# Shaping a nanobody against a Campylobacter BspA protein

The target is a BspA family leucine-rich repeat surface protein from Campylobacter sp., or possibly one domain of it. Its binding site is made of loops that offer charged side chains, exposed backbone and a hydrophobic patch. The binder is a 121-residue nanobody.

Target sequence: MDTSAITDMSNLFLRAKRTNFSGIESWDTSNVITMEGMFARCTRFNIPIRCWNVNSIENMESMFNGAKIFNQSLDKWRPVNLKN

Starting nanobody: QVQLVESGGGLVQPGGSLRLSCAASGITIRNYRMGWYRQAPGKQRELVARSYFGNITAYADSVKGRFTISRDNDKSTVYLQMNSLKPEDTAVYYCNIRYYNDDSDRLEDSWGQGTQVTVSS

Folding the sequences together gives this model.
Amino acid sequence: MDTSAITDMSNLFLRAKRTNFSGIESWDTSNVITMEGMFARCTRFNIPIRCWNVNSIENMESMFNGAKIFNQSLDKWRPVNLKN
Amino acid sequence: QVQLVESGGGLVQPGGSLRLSCAASGITIRNYRMGWYRQAPGKQRELVARSYFGNITAYADSVKGRFTISRDNDKSTVYLQMNSLKPEDTAVYYCNIRYYNDDSDRLEDSWGQGTQVTVSS
Repeated sequence: MDTSAITDMSNLFLRAKRTNFSGIESWDTSNVITMEGMFARCTRFNIPIRCWNVNSIENMESMFNGAKIFNQSLDKWRPVNLKN
Repeated sequence: QVQLVESGGGLVQPGGSLRLSCAASGITIRNYRMGWYRQAPGKQRELVARSYFGNITAYADSVKGRFTISRDNDKSTVYLQMNSLKPEDTAVYYCNIRYYNDDSDRLEDSWGQGTQVTVSS
């Protein structure tokens, strides 16, 4: 799936209970402006997304709110445009 | 029931430092946005610092470079290290957690009781 043109991923997986996220770790997120609520209440989500490019993101509000088992490193994330 | 208890406030001279703590109970804080706000007499409550998750943070312009927000998920505690304090930093400091309330299906805020910080010249 080519994600390089996507700017809005808000609520994309809101309340998803699946464990299979079909290779999202390799998505091109470089043009994404918002991930608000993207994984909110995803109680079984724990995919390594450390290498996502988050430089364009302005909004991460509630992105992992209720993602009870999510515990991946985000040490490469540089959200320099983050406002929310 | 989510409860937040702040501590570490006090009286300090300009240029001094304080470390505030916010102990949370009734919730696992790891993936929840937490923050510090402050309110001076006669003013609106204002954002000081936010911790979203991991090492992702944001700061009010007036405190950048002087204040550092951090968390210890194992102790369910959020901290605010305040350096180079100025008289204008005098306020009651409040801890906040923003969480999804299953009953209302909405994002809600819970607040601590506040801790007084006084920077006296």

Numbering runs sequentially along each chain, not by an antibody scheme, and residues belong to the binder unless marked as the target's. All structures and outcomes here are computed, so experiments might show something different. Each mutant is made from and compared with the working design, the best so far.

## First contacts across the binding loops

What is the effect of R33W on binding?

Prediction: Negative, and strongly so. R33, in CDR1, only grazes target E61. With tryptophan the nanobody cannot be placed reliably on the target, perhaps because the rigid double ring does not fit.

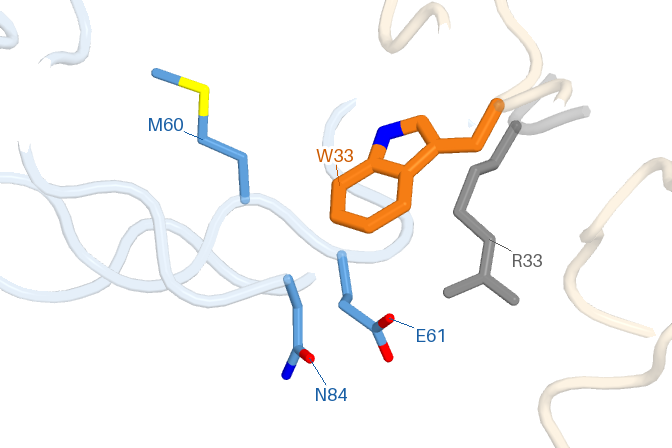
R33W near target M60, E61 and N84, with the old side chain gray, the new one orange and target residues blue. Dashes in these pictures mark polar contacts in a single prediction; a bond that most other predictions lack is treated as absent in the text.

Should the combination of T28S, Y32K, N55G and A58F be avoided?

Prediction: Yes, binding drops sharply. Of these positions, only Y32 has steady contacts, against target N65 and G66. No dependable complex emerges, and no single substitution can be blamed.

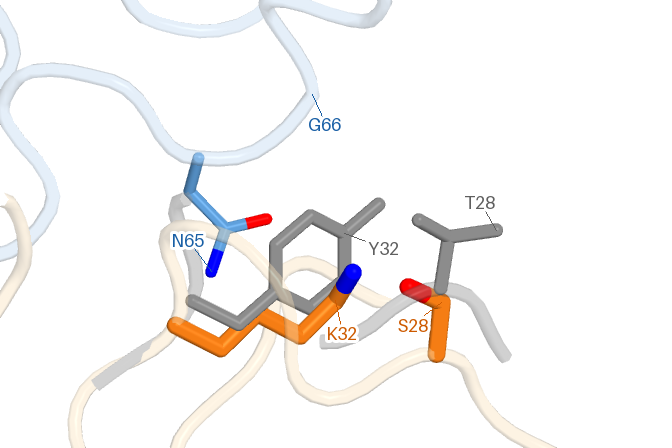
Y32K and T28S, with target N65 and G66.

What does Y100F do to affinity?

Prediction: Nothing meaningful. In CDR3, phenylalanine still rests against target R41 and keeps the backbone hydrogen bond to target N65, though it stops packing there. The hydroxyl appears dispensable, but the working design keeps tyrosine.

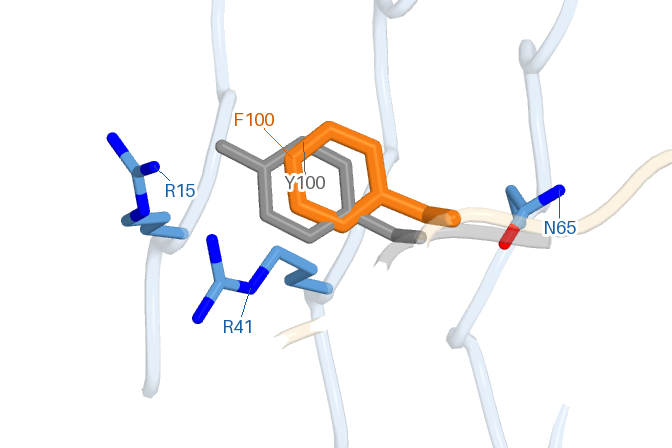
Y100F with target R15, R41 and N65.

Are R30K, I56M, Y99W and D102R together likely to make the binder stickier?

Prediction: No, likely far less sticky. Originally, R30 bonds to the backbone of target K68 and F70, I56 meets target P79, Y99 skims target N65, and D102 forms a salt bridge with target R41. The mutant finds no convincing fit. Repulsion between R102 and target R41 is one possible cause.

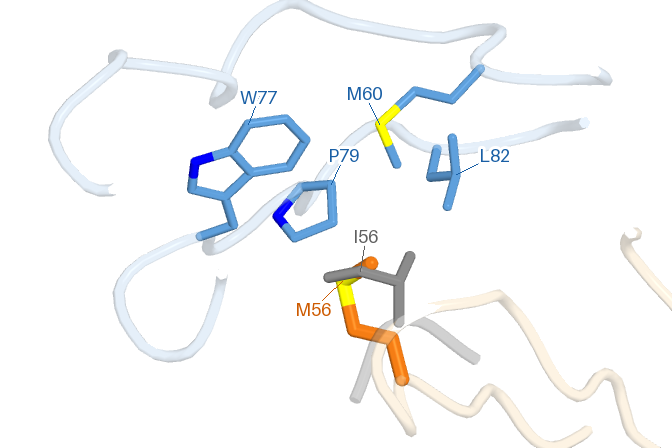
I56M with target M60, W77, P79 and L82.

Would the Y52W mutant be preferred over the working design?

Prediction: No; neither binds better. Either CDR2 ring lies against target L82 and N84. R50 gains a hydrogen bond to the backbone of target K83 while N31, Y32 and F53 lose some packing, so the changes may cancel.

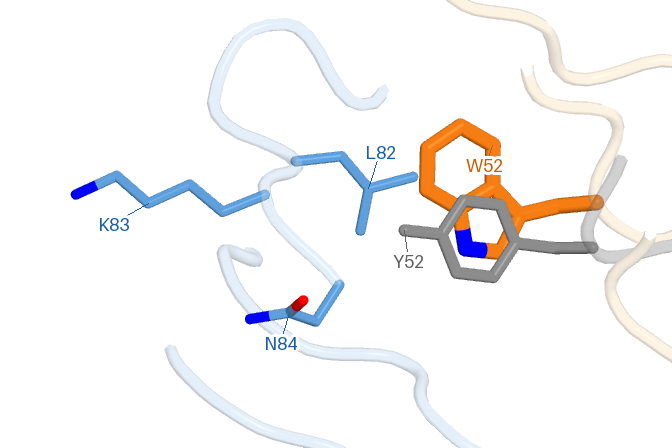
Y52W with target L82, K83 and N84.

What is the call on Y32P: keep, cut or indifferent?

Prediction: Cut; binding worsens greatly. The ring that lay against target N65 and G66 is gone, and the binding mode becomes uncertain. Proline restricts the backbone and lacks an amide hydrogen, so it may distort CDR1.

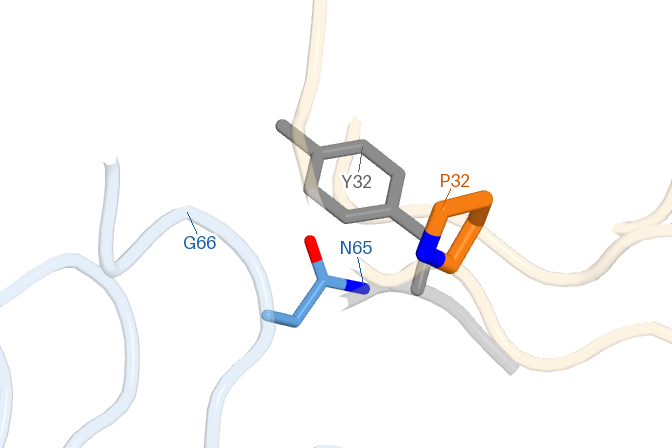
Y32P with target N65 and G66.

How does Y32D affect binding?

Prediction: Neutral. Aspartate scarcely reaches target N65 and G66, and R30 and Y100 lose some hydrogen bonding. This tolerance suggests that proline's problem is backbone shape more than the missing ring.

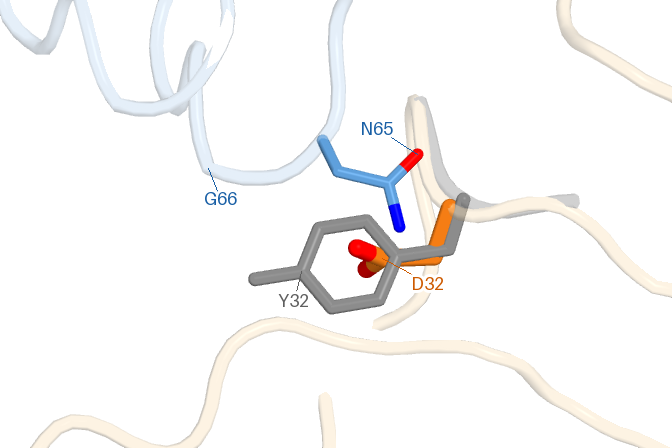
Y32D with target N65 and G66.

Should I56N be avoided?

Prediction: Yes, binding falls steeply. I56, in CDR2, sits against target P79, and the mutant has no trustworthy placement. A polar amide probably suits this greasy surface poorly. The starting nanobody remains the working design.

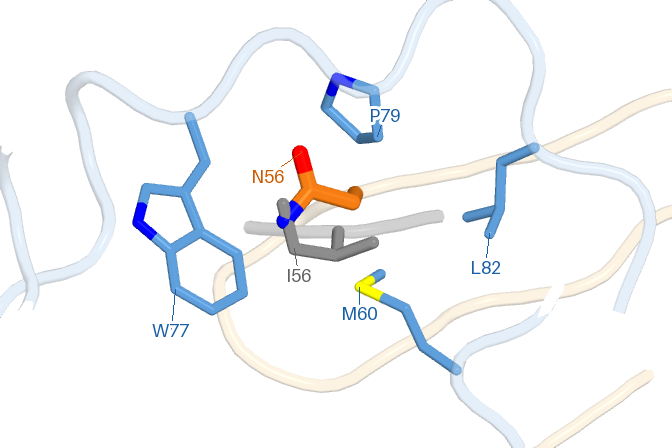
I56N with target M60, W77, P79 and L82.

## Around the target's central loop

What does R33E do to affinity?

Prediction: Raises it. Where arginine only brushed target E61, glutamate hydrogen-bonds to target N65 and the backbone of target S62, suggesting that this spot suits an acceptor. Y52 and F53 gain packing as R30 and N31 lose some. R33E enters the working design.

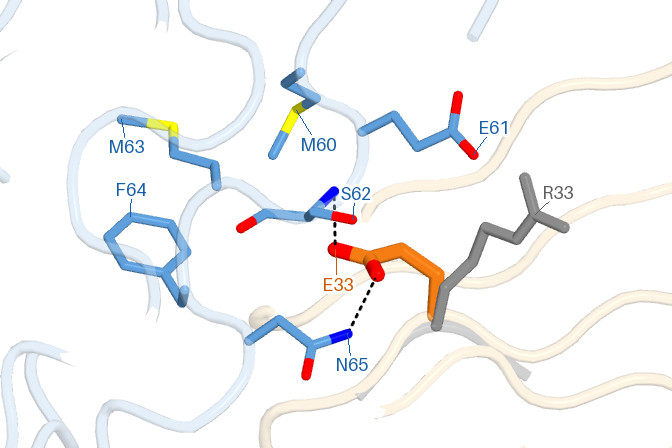
R33E beside the target stretch from M60 to N65.

Is R30F likely to make the binder stickier?

Prediction: No, likely much less sticky. Arginine in this CDR1 position hydrogen-bonds to the backbone of target K68 and F70. Phenylalanine has no side-chain donor and hardly meets target F70, which probably explains the loss.

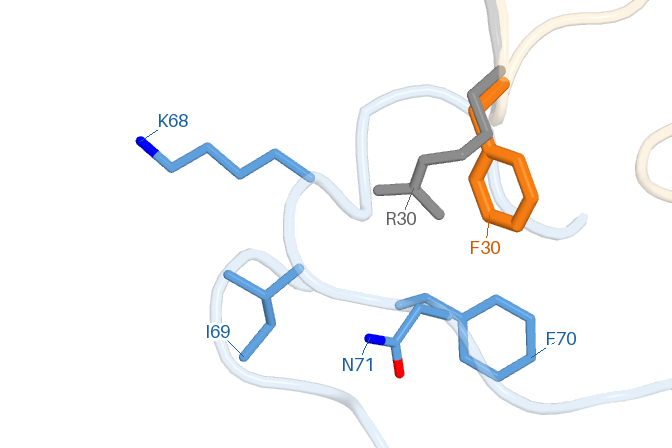
R30F with target K68, I69, F70 and N71.

Would N101D be preferred for engaging the target?

Prediction: No; the two designs bind about equally. N101, in CDR3, has no lasting contact, and aspartate only skims target R41 without forming a salt bridge.

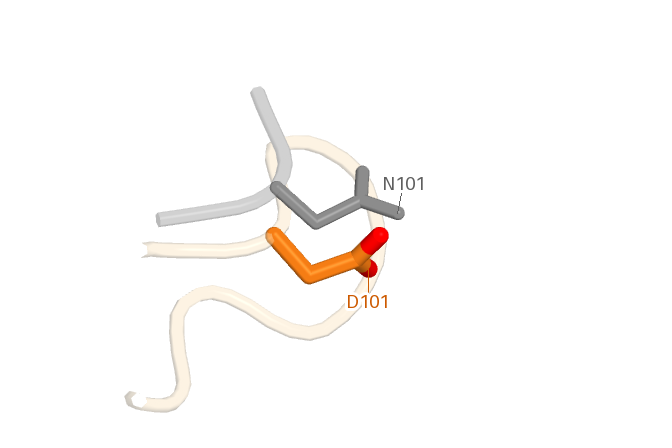
N101D, with no target residue close enough to draw.

Keep, cut or indifferent: where does N31M fall?

Prediction: Indifferent; binding is flat. This CDR1 residue trades hydrogen bonds to the backbone of target A67 and F70 for packing against target K68, apparently an even exchange. N31 stays.

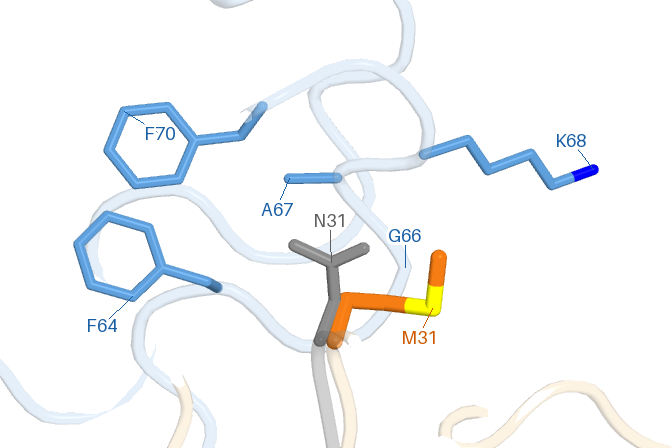
N31M with target F64, G66, A67, K68 and F70.

What is the joint effect of E33N, Y99T, Y100S and L107M?

Prediction: Negative. N33 still bonds to the backbone of target S62, T99 remains marginal, and M107 settles against target S62. Serine at 100, however, loses tyrosine's contacts with target A40 and N65, and D105 loses its salt bridge to target R41. A loosened CDR3 is plausible, though no substitution is isolated.

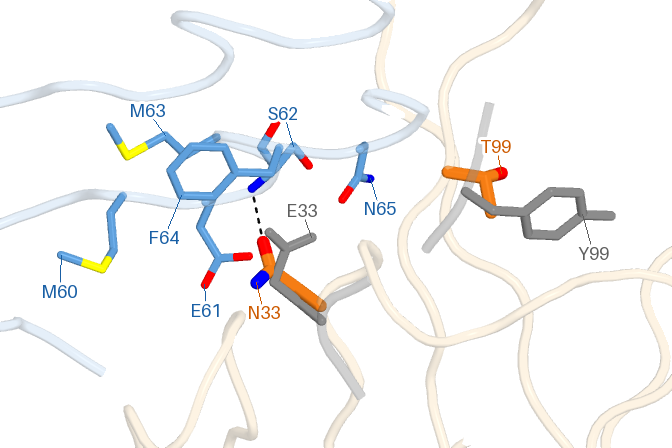
E33N and Y99T beside the target stretch from M60 to N65.

## CDR2, the target's C-terminal end and the CDR3 flank

Should the set R30E, E33R, Y52F and T57L be avoided?

Prediction: Yes, binding drops heavily. The set replaces the hydrogen-bonding side chains at 30 and 33 and strips the hydroxyl from Y52, which bonds to the backbone of target N84. T57 was only brushing target L82. Lost polar contacts may add up, but there is no reliable complex to confirm it.

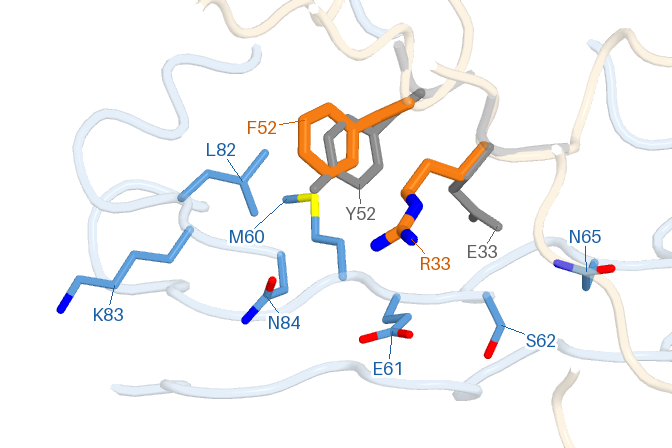
Y52F and E33R, with target residues including S62, N65 and N84.

What does A58N do to affinity?

Prediction: Raises it. Alanine hardly reaches target L82, whereas the longer asparagine hydrogen-bonds to the backbone of target K83, probably securing CDR2 to the target's end. The working design takes on A58N.

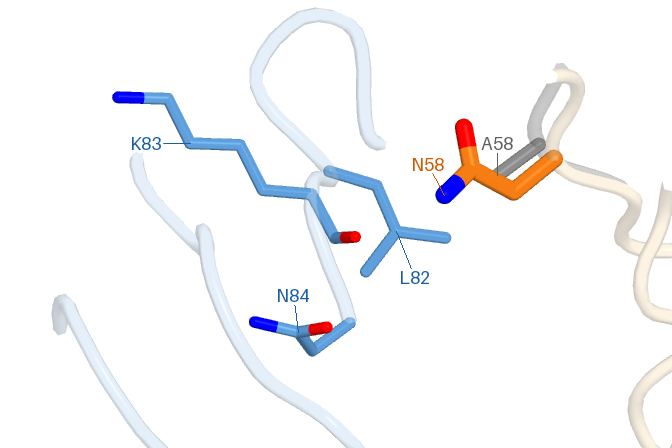
A58N with target L82, K83 and N84.

Is G54A likely to make the binder stickier?

Prediction: No, likely less sticky. Glycine lightly touches target L74, and alanine makes no steady contact. That hardly explains the drop; CDR2 may need glycine's backbone freedom. G54 stays.

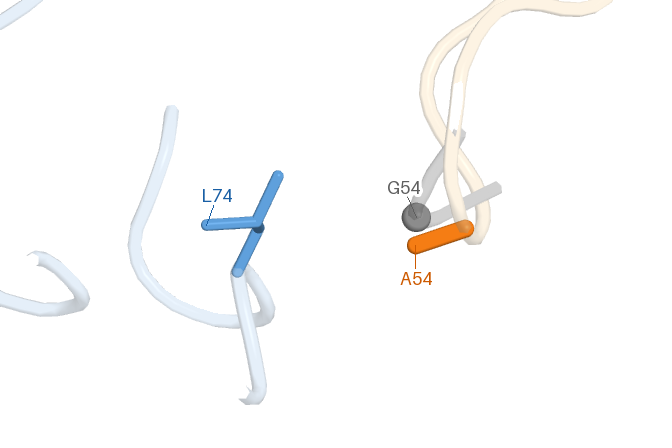
G54A with target L74.

Would a mutant with Y32K, N58Y, Y100F and E108T be preferred over the working design?

Prediction: Yes, it binds better. Y58 keeps the bond to the backbone of target K83 and spreads across target L82 through N84, while R50, Y52 and framework L47 gain contacts with target N84. F100 retains its packing but loses the backbone bond to target N65, K32 only grazes that residue, and position 108 stays out of contact. D102 also loses its salt bridge.

The broader surface around Y58 is a plausible source of the gain, though it is not tested alone. All four substitutions are carried forward.

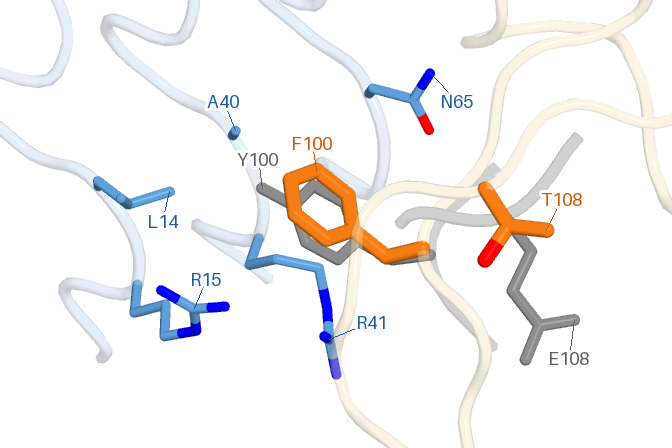
Y100F and E108T, with target L14, R15, A40, R41 and N65.

What is the call on N101D in this background: keep, cut or indifferent?

Prediction: Indifferent; binding holds level. Neither residue engages the target steadily, so the added charge seems to find no partner. N31 loses its bond to the backbone of target A67 at no evident cost, and N101 stays.

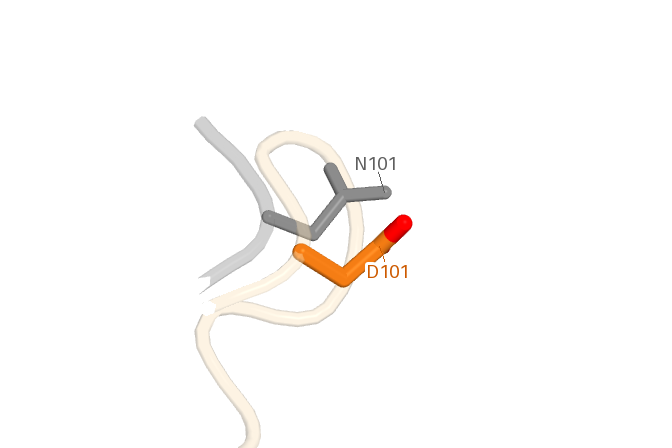
N101D, with no target residue within drawing range.

What is the effect of K32R, Y52R, Y58L and D105V together?

Prediction: Negative, by a wide margin. R32 gains a hydrogen bond to target N65, but R52 and L58 lose the tyrosines' bonds to target N84 and K83. Valine cannot replace D105's salt bridges with target R15 and R41, and R30 lets go of the target backbone. Any of these losses could contribute, and the mutant is set aside.

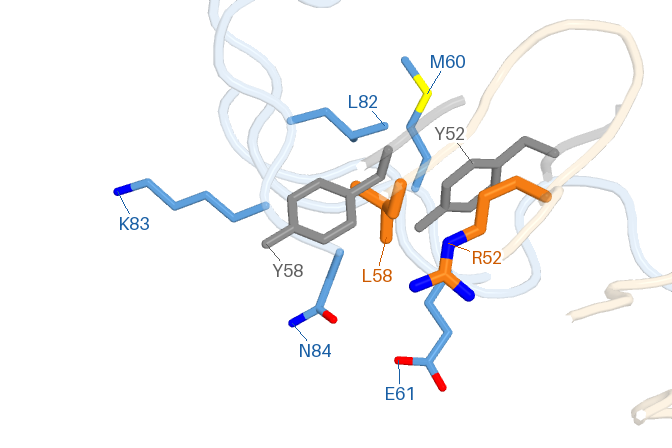
Y52R and Y58L, with target M60, E61, L82, K83 and N84.

## The whole interface

The best design carries Y32K, R33E, A58Y, Y100F and E108T. It is predicted to bind far better than the start, with a confidently modelled interface.

Final nanobody: QVQLVESGGGLVQPGGSLRLSCAASGITIRNKEMGWYRQAPGKQRELVARSYFGNITYYADSVKGRFTISRDNDKSTVYLQMNSLKPEDTAVYYCNIRYFNDDSDRLTDSWGQGTQVTVSS

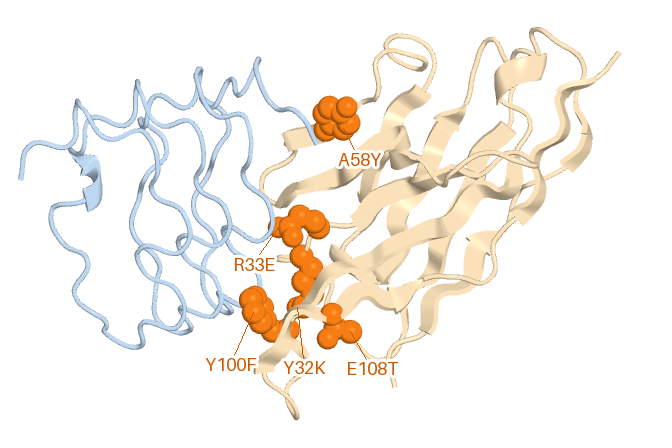
The final complex, with the target pale blue, the binder pale orange and side chains that differ from the start as orange spheres.

The predictions favor hydrogen bonds along the target's central loop: a donor such as R30 for the backbone of target K68 and F70, and an acceptor such as E33 for target S62 and N65. In CDR2, they favor nonpolar F53 and I56 over the patch that includes target F64, L74 and W77, and residues that both pack and hydrogen-bond, like Y52 and Y58, along target L82 to N84. The modelled charges are complementary, with R50 and R98 facing target E61 and D105 facing target R15 and R41. Either tyrosine or phenylalanine serves at 100.

They argue against phenylalanine at 30, proline at the otherwise fairly tolerant 32, tryptophan at 33, even the small alanine at 54, and polar asparagine at 56.